The surface our binder covers has an extended strand near the target's C-terminus, a largely hydrophobic patch of helix and loop beside it, and a rim dotted with acidic side chains. It belongs to a T6SS immunity protein Tdi1 C-terminal domain-containing protein from Sphingomonadaceae.

Here is the target, possibly one domain of that protein: MNRVMNALRGDWGWTGVDFAEIIAVSRMGHLLLSDTAGTIHYLDPETRELICLGGEEQARQYLADPEVSLVWQAEKLVQAAQERLGPPEAEEVYTLTPDALLAGDYDVENLTVMPLAELISFAGQVAWQTRNMADNTPIKLKSND

And here is our starting minibinder, 66 residues long: GSVAVYLKSKARAKEMARRALRLLPPLPPVNKYADVNGENTDVVVPLKNNIVELRIERLKKKFGLQ

Folding the sequences together gives this model.
């Protein structure tokens, strides 16, 4: 988890959150996190959101929401990924490439296995740079050496 | 490499995910998402990590771009 924590601090530190611990990781790379004040956060690398949940009771209530649980579990998508790709290696997760926010669909042919730290880093870099942009803004994604 | 895309609505993306994860019919496409090729934009999002080129190439393939 050192690589994932480095990605959080490096590419999500602009949020002002002082990340302390990764509490849980879903098969699709969602994170349940704590900060140094003991506050719990939820990170969705697909929508590129970091949500402050509050204390443990608020976090449990959030994760108990059937729509949140559906996204976290992603049972049918994970089953398809396991069948197509096999189990991921340590610190790898399933993800869509291209991701749905950019591609516009959830095609199972886009399923890949990816290092969690790279997924978190990518999401943080995009979230930072698009944080003040309106929906449907045309943007140019560029690989920067 | 680089690719121009429209930044999609987070609300629409969440509904797309919900429908896909429940095996429900997809949402109708929004025509403006299909019009990314040839878009002239000054807004550049430079990215640095090991998956950026893969994601750019997959987007180009999906939209029929070079």

Every structure and outcome here is computed, so treat the effects on binding as plausible estimates, not measurements. The binder lays two strands along the target's strand and a helix on each of two neighboring patches. We compare each mutant with the current lead, initially this starting design.

We begin with K8R/R22P. The binder's Lys8 sits in a loop against target Leu101 and Gly104, and its Arg22, in the first helix, touches target Leu70. The modelled interaction gets weaker, and no reliable pose emerges. Proline may disturb the helix, though the two swaps can't be separated.

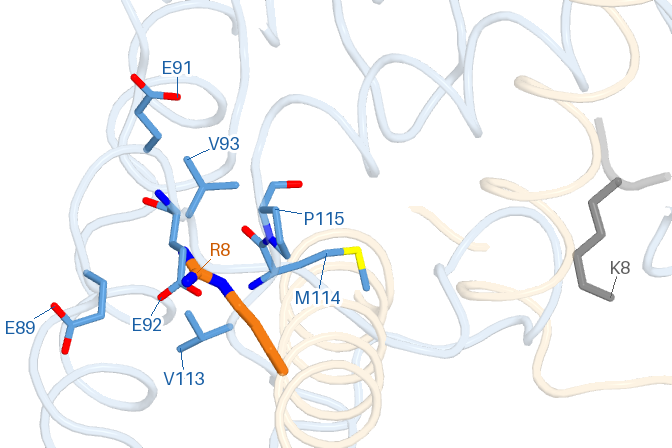
K8R is overlaid on the starting pose near target Glu89, Glu91 and Glu92, with the old side chain gray, the new one orange and target residues blue. Each close-up shows one of several predicted models, with close polar atoms joined by dashes; some don't hold up in repeat predictions, and the text doesn't count them.

Next is L21M/R22I/V45Q. Binder Leu21 nestles among target Leu70, Val71, Ala74 and Leu77, with its neighbor Arg22 sharing Leu70. On the binder's second strand, Val45 meets target Gln129, Ile139 and Leu141. This mutant underperforms in silico. Its placement is uncertain, but polar glutamine may suit those mostly greasy neighbors poorly.

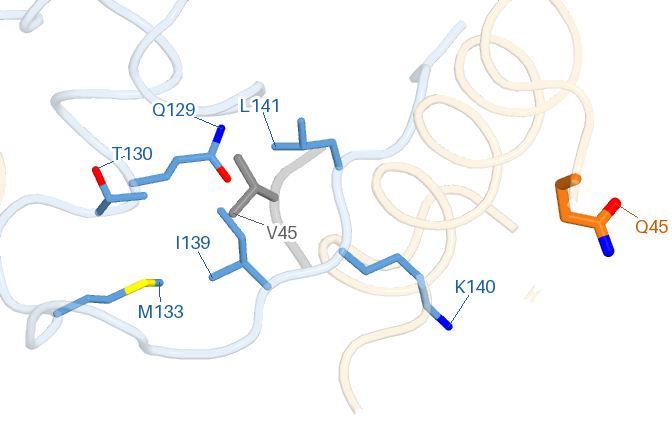
V45Q is overlaid near target Gln129, Ile139 and Leu141.

K10W/K48L replaces two binder lysines: helical Lys10 touches target Glu49, while Lys48, in a loop, touches target Asp145 and bonds through its backbone to Gln125. The pair is predicted to impair binding. There are no trustworthy new contacts, but removing positive charges beside acids could be the cost.

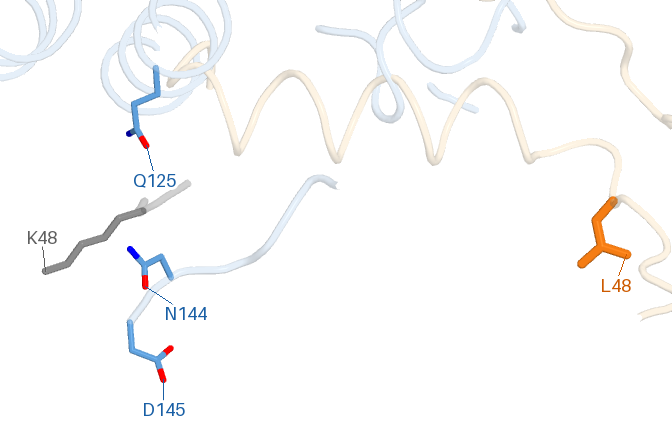
K48L is overlaid near target Gln125 and Asp145.

K8R/L59F/K62E combines the loop swap beside target Leu101 with two in the binder's second helix, where Leu59 rests on target Pro98 and Leu102, and Lys62 forms a salt bridge with target Asp105. The modelled interaction weakens, leaving the pose unresolved. Charge reversal beside that aspartate is a reasonable suspect.

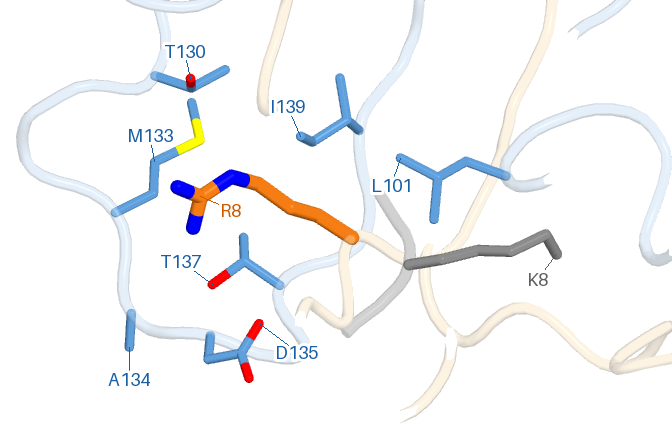
K8R appears with target Leu101, Met133 and Asp135.

In S2D/P46Q/R58L, the outgoing Ser2 lies against target Lys140 and Lys142, Pro46 meets target Gln129 and Asn144, and Arg58 hydrogen-bonds to the backbone of target Thr97. The mutant underperforms in silico and cannot be placed reliably. Leucine's side chain cannot make that hydrogen bond, which may contribute.

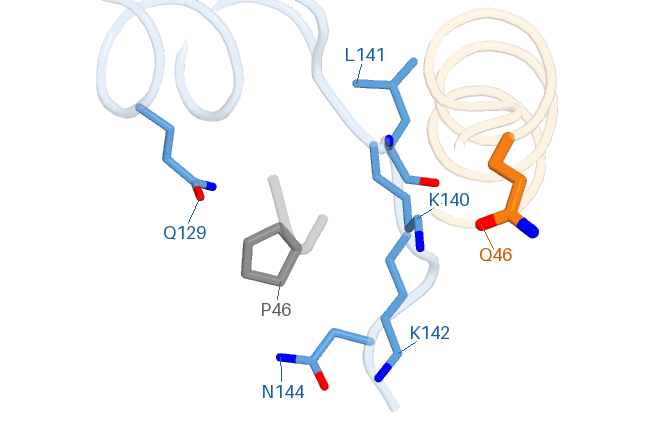
P46Q is overlaid near target Gln129 and Asn144.

Now take A13M/M16I/V45T. In the binder's first helix, Ala13 touches target Leu101 and Met16 covers target Gly104 through Tyr106; on its second strand, Val45 leans on target Ile139 and Leu141. These swaps are predicted to impair binding. Without a dependable pose, crowding at position 13 and added polarity at 45 remain guesses.

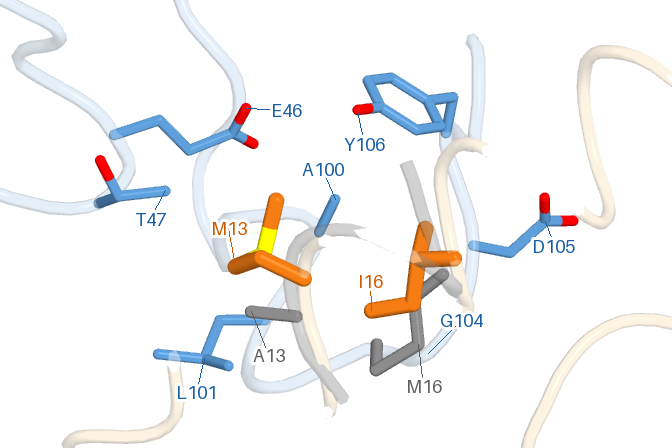
A13M and M16I appear with target Leu101, Asp105 and Tyr106.

K32D reverses the charge of a binder loop residue that has no consistent target contact. The modelled interaction gets much stronger, and this becomes the current lead. Asp32 now touches target Ala103, as does binder Val5, while binder Arg58 reaches target Asn110. One small contact hardly explains so large an effect; perhaps the swap helps the whole binder settle differently.

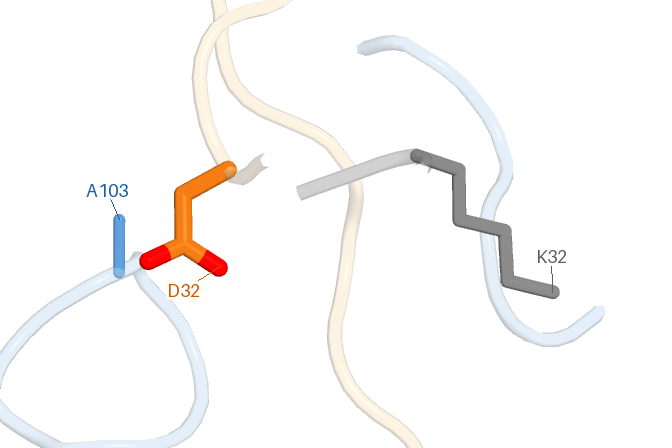
K32D appears beside target Ala103, with the old binder overlaid on the new pose.

On that background comes K14R/R55A. Binder Lys14 touches target Thr47 and pairs with Glu49, while binder Arg55, in the second helix, lies against target Thr97 and Phe122. This mutant outperforms by a wide margin in silico, so both swaps carry forward. Arg14 keeps the salt bridge, Ala55 meets target Pro98, and binder Ile51 gains contact with target Phe122. Removing a bulky charge may let the helix fit this hydrophobic patch, though either swap could be responsible.

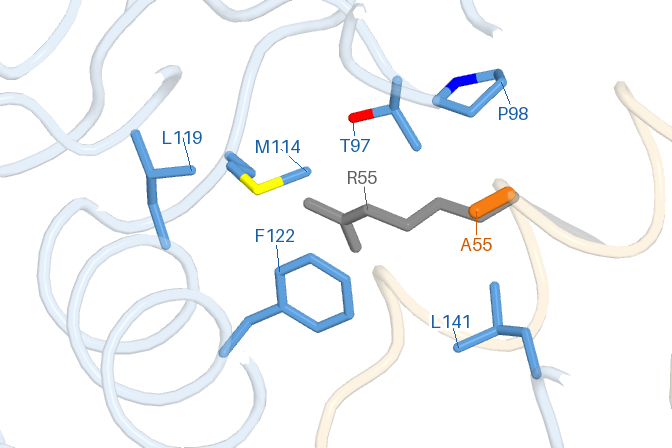
R55A appears with target Thr97, Pro98 and Phe122.

Consider K8R/L47K/N50R. Binder Lys8 now contacts target Ala100, Leu101 and Ala103; its Leu47 only grazes target Asn144 and Asp145, and its Asn50 scarcely reaches target Glu118. The trio is predicted to improve binding and becomes the current lead. Each new side chain finds a target acid: Arg8 pairs with Asp105, Lys47 with Asp145, and Arg50 with Glu118. Arg8 also bonds to the target backbone at Ala100 and Gly104. Matching charges probably helps, but K8R was also in two unsuccessful mutants and earns no separate credit.

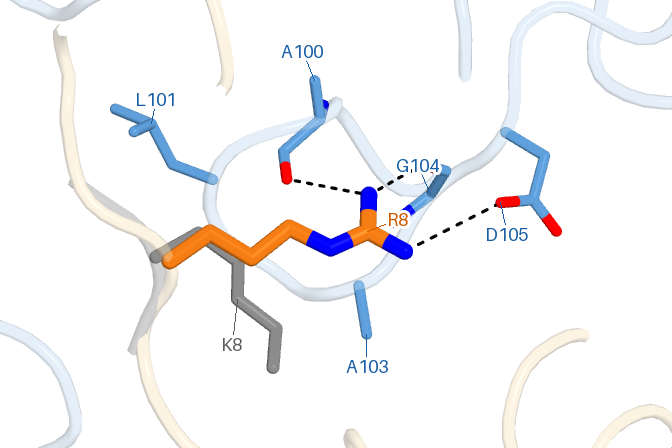
K8R appears with target Ala100, Gly104 and Asp105.

V3Q alters the binder's first strand, where Val3 pairs backbone to backbone with target Leu141. The modelled interaction gets far weaker, with no convincing pose. Glutamine could make the same backbone bond, so valine's preference for a strand shape may be what matters.

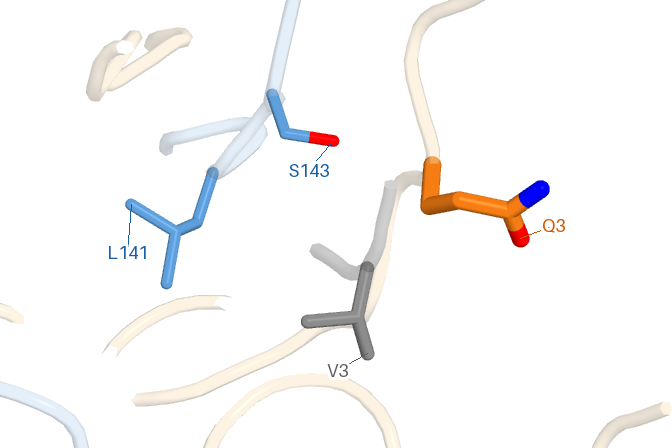
V3Q is overlaid near target Leu141 and Ser143.

With V36E we change a binder loop valine that touches target Lys140 and bonds to it through the backbone. Predicted binding is about the same, and the current lead stays. Glu36 keeps the bond, loses the packing and forms no salt bridge, a reminder that nearby opposite charges need not pair.

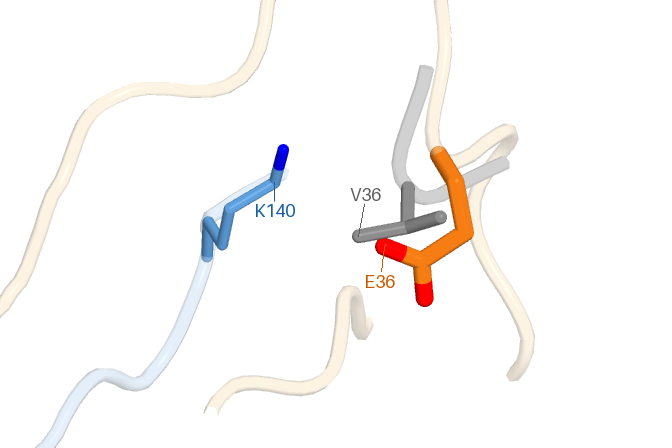
V36E appears beside target Lys140.

N40Q lengthens a binder loop residue lying along target Pro138, Ile139 and Lys140. In silico it's essentially a tie, so we keep asparagine. Gln40 retains the first two contacts, while both it and binder Val36 let go of Lys140, suggesting that this loop's hold on the lysine matters little.

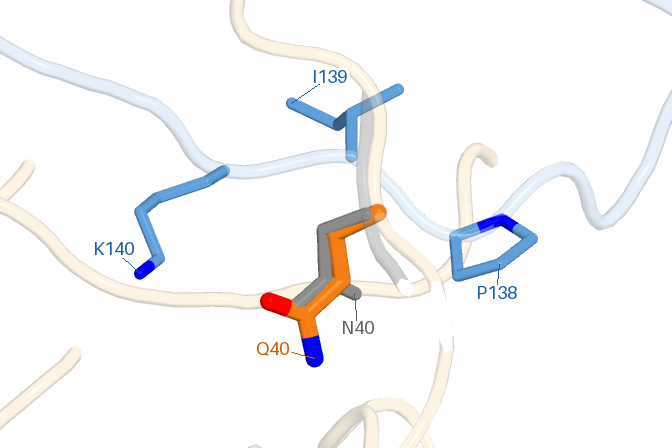
N40Q appears with target Pro138, Ile139 and Lys140.

Then comes L7N/D32S/L59S. Leu7, on the binder's first strand, sits against target Thr130, Met133 and Ile139. Binder Asp32 touches target Ala103, and binder Leu59 spans target Pro98 and Ala103. The mutant underperforms badly in silico. Asn7 keeps the backbone bonds but loses the packing, Ser59 just brushes Pro98, and Ser32 holds Ala103 with an added hydrogen bond. Lost hydrophobic contact is the likeliest explanation.

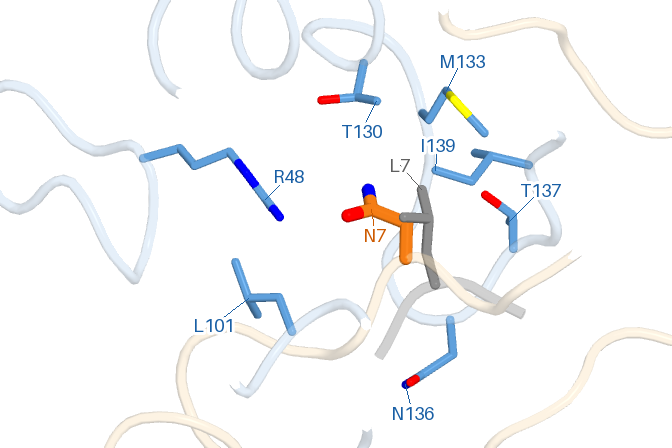
L7N appears with target Thr130, Met133 and Ile139.

In A4V/S9R/L21T, we replace Ala4, which skims target Ile139 and Lys140; Ser9, which touches target Asp135; and Leu21, which rests on target Leu70, Val71 and Ala74. Together they are predicted to impair binding severely. The pose is too uncertain to explain why, though threonine may cover leucine's hydrophobic patch poorly.

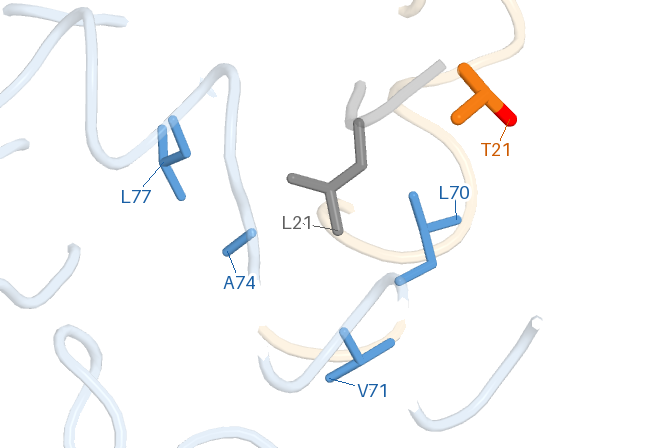
L21T is overlaid near target Leu70, Val71 and Ala74.

What about A34I/R50E? Binder Ala34, in a loop, lightly touches target Pro138, while binder Arg50 lies on target Met114 and Pro115 and pairs with Glu118. The modelled interaction gets weaker. Ile34 does settle against the proline, but Glu50 puts a negative charge beside Glu118, and repulsion plausibly outweighs the added packing.

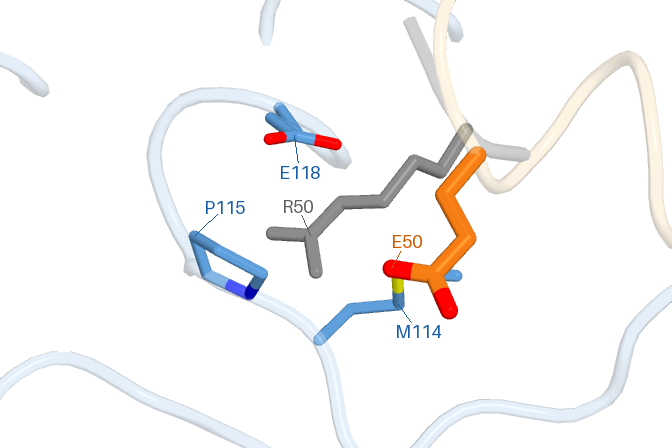
R50E appears with target Met114, Pro115 and Glu118.

K47D/R58Q changes the binder lysine paired with target Asp145 and the arginine bonded to the target backbone at Thr97, Glu109 and Asn110. It underperforms the current lead in silico. Asp47 now faces a like charge, and Gln58 keeps only its contact with target Pro98. Either change could account for the decline.

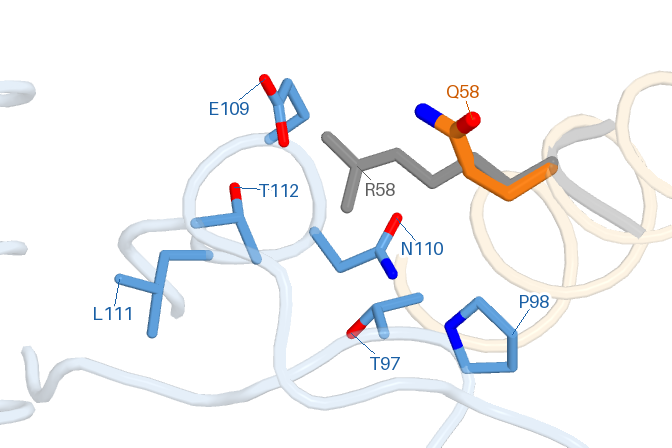
R58Q appears with target Thr97, Pro98, Glu109 and Asn110.

L7Y/D32M/V43H replaces Leu7, against target Thr130, Met133 and Ile139; Asp32, against target Ala103; and second-strand Val43, against target Val126, Gln129 and Ile139. The modelled interaction weakens sharply. Tyr7 reaches further, even bonding to target Arg48, but Met32 has no stable contact, and His43 loses valine's packing partners and its backbone bonds to target Lys140 and Lys142. Those losses may overwhelm anything tyrosine adds.

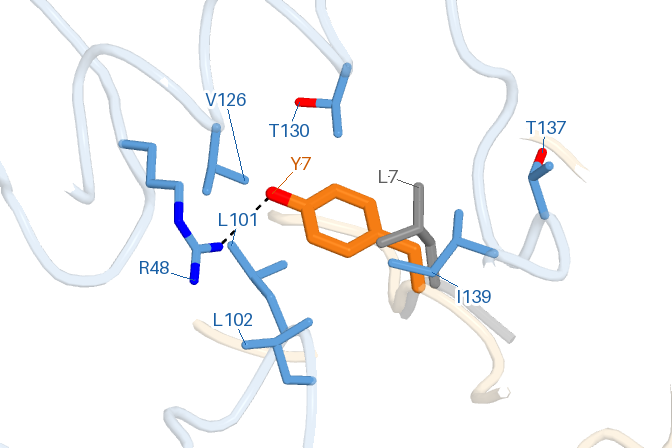
L7Y appears with target Arg48, Leu101, Val126 and Thr130.

Y6T trims a tyrosine on the binder's first strand that touches target Asn136 and Pro138. Predicted binding hardly moves, and the current lead stands. Thr6 keeps only the Asn136 contact, so the ring seems dispensable, perhaps because threonine suits a strand well.

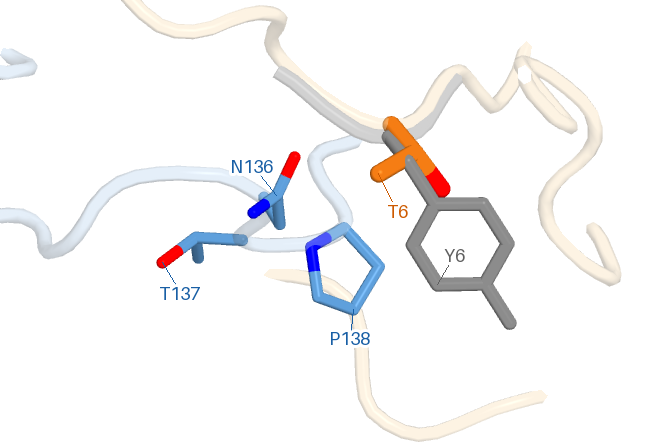
Y6T appears with target Asn136, Thr137 and Pro138.

The best design overall is therefore K8R/K14R/K32D/L47K/N50R/R55A, which far outperforms the start in silico and has a confidently predicted interface.

Its sequence is: GSVAVYLRSKARAREMARRALRLLPPLPPVNDYADVNGENTDVVVPKKNRIVELAIERLKKKFGLQ

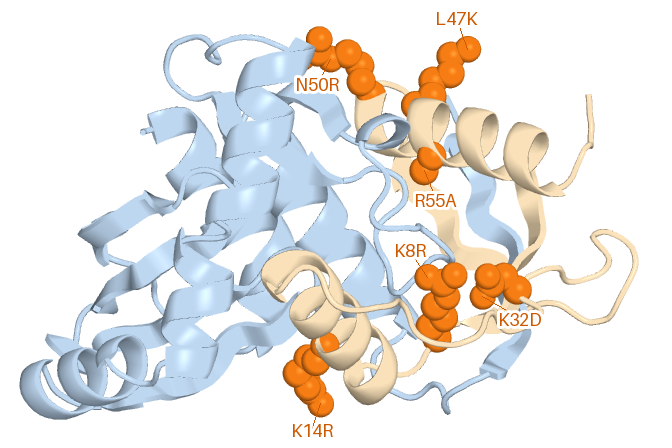
The whole complex shows the target in pale blue, the binder in pale orange, and side chains that differ from the start as orange spheres.

So what does this target want? The predictions favor binder strands that pair with the target backbone from Asn136 to Asn144, with valine at binder position 3 and hydrophobic side chains such as Leu7 and Val43. In the binder's helices they favor Leu21 and Leu59 on hydrophobic patches, a small Ala55 by target Pro98, and Arg58 reaching the target backbone. At binder position 32, they strongly prefer aspartate to lysine.

Around the rim, they favor positive charges at binder positions 8, 14, 47 and 50, facing target Asp105, Glu49, Asp145 and Glu118 respectively. Of all these preferences, only those at 3 and 32 rest on single swaps; the others are inferred from combinations. Binder positions 6, 36 and 40 tolerate the swaps tried. The predictions argue against putting acids opposite the target's acids, and against trading the binder's hydrophobic anchors for polar side chains.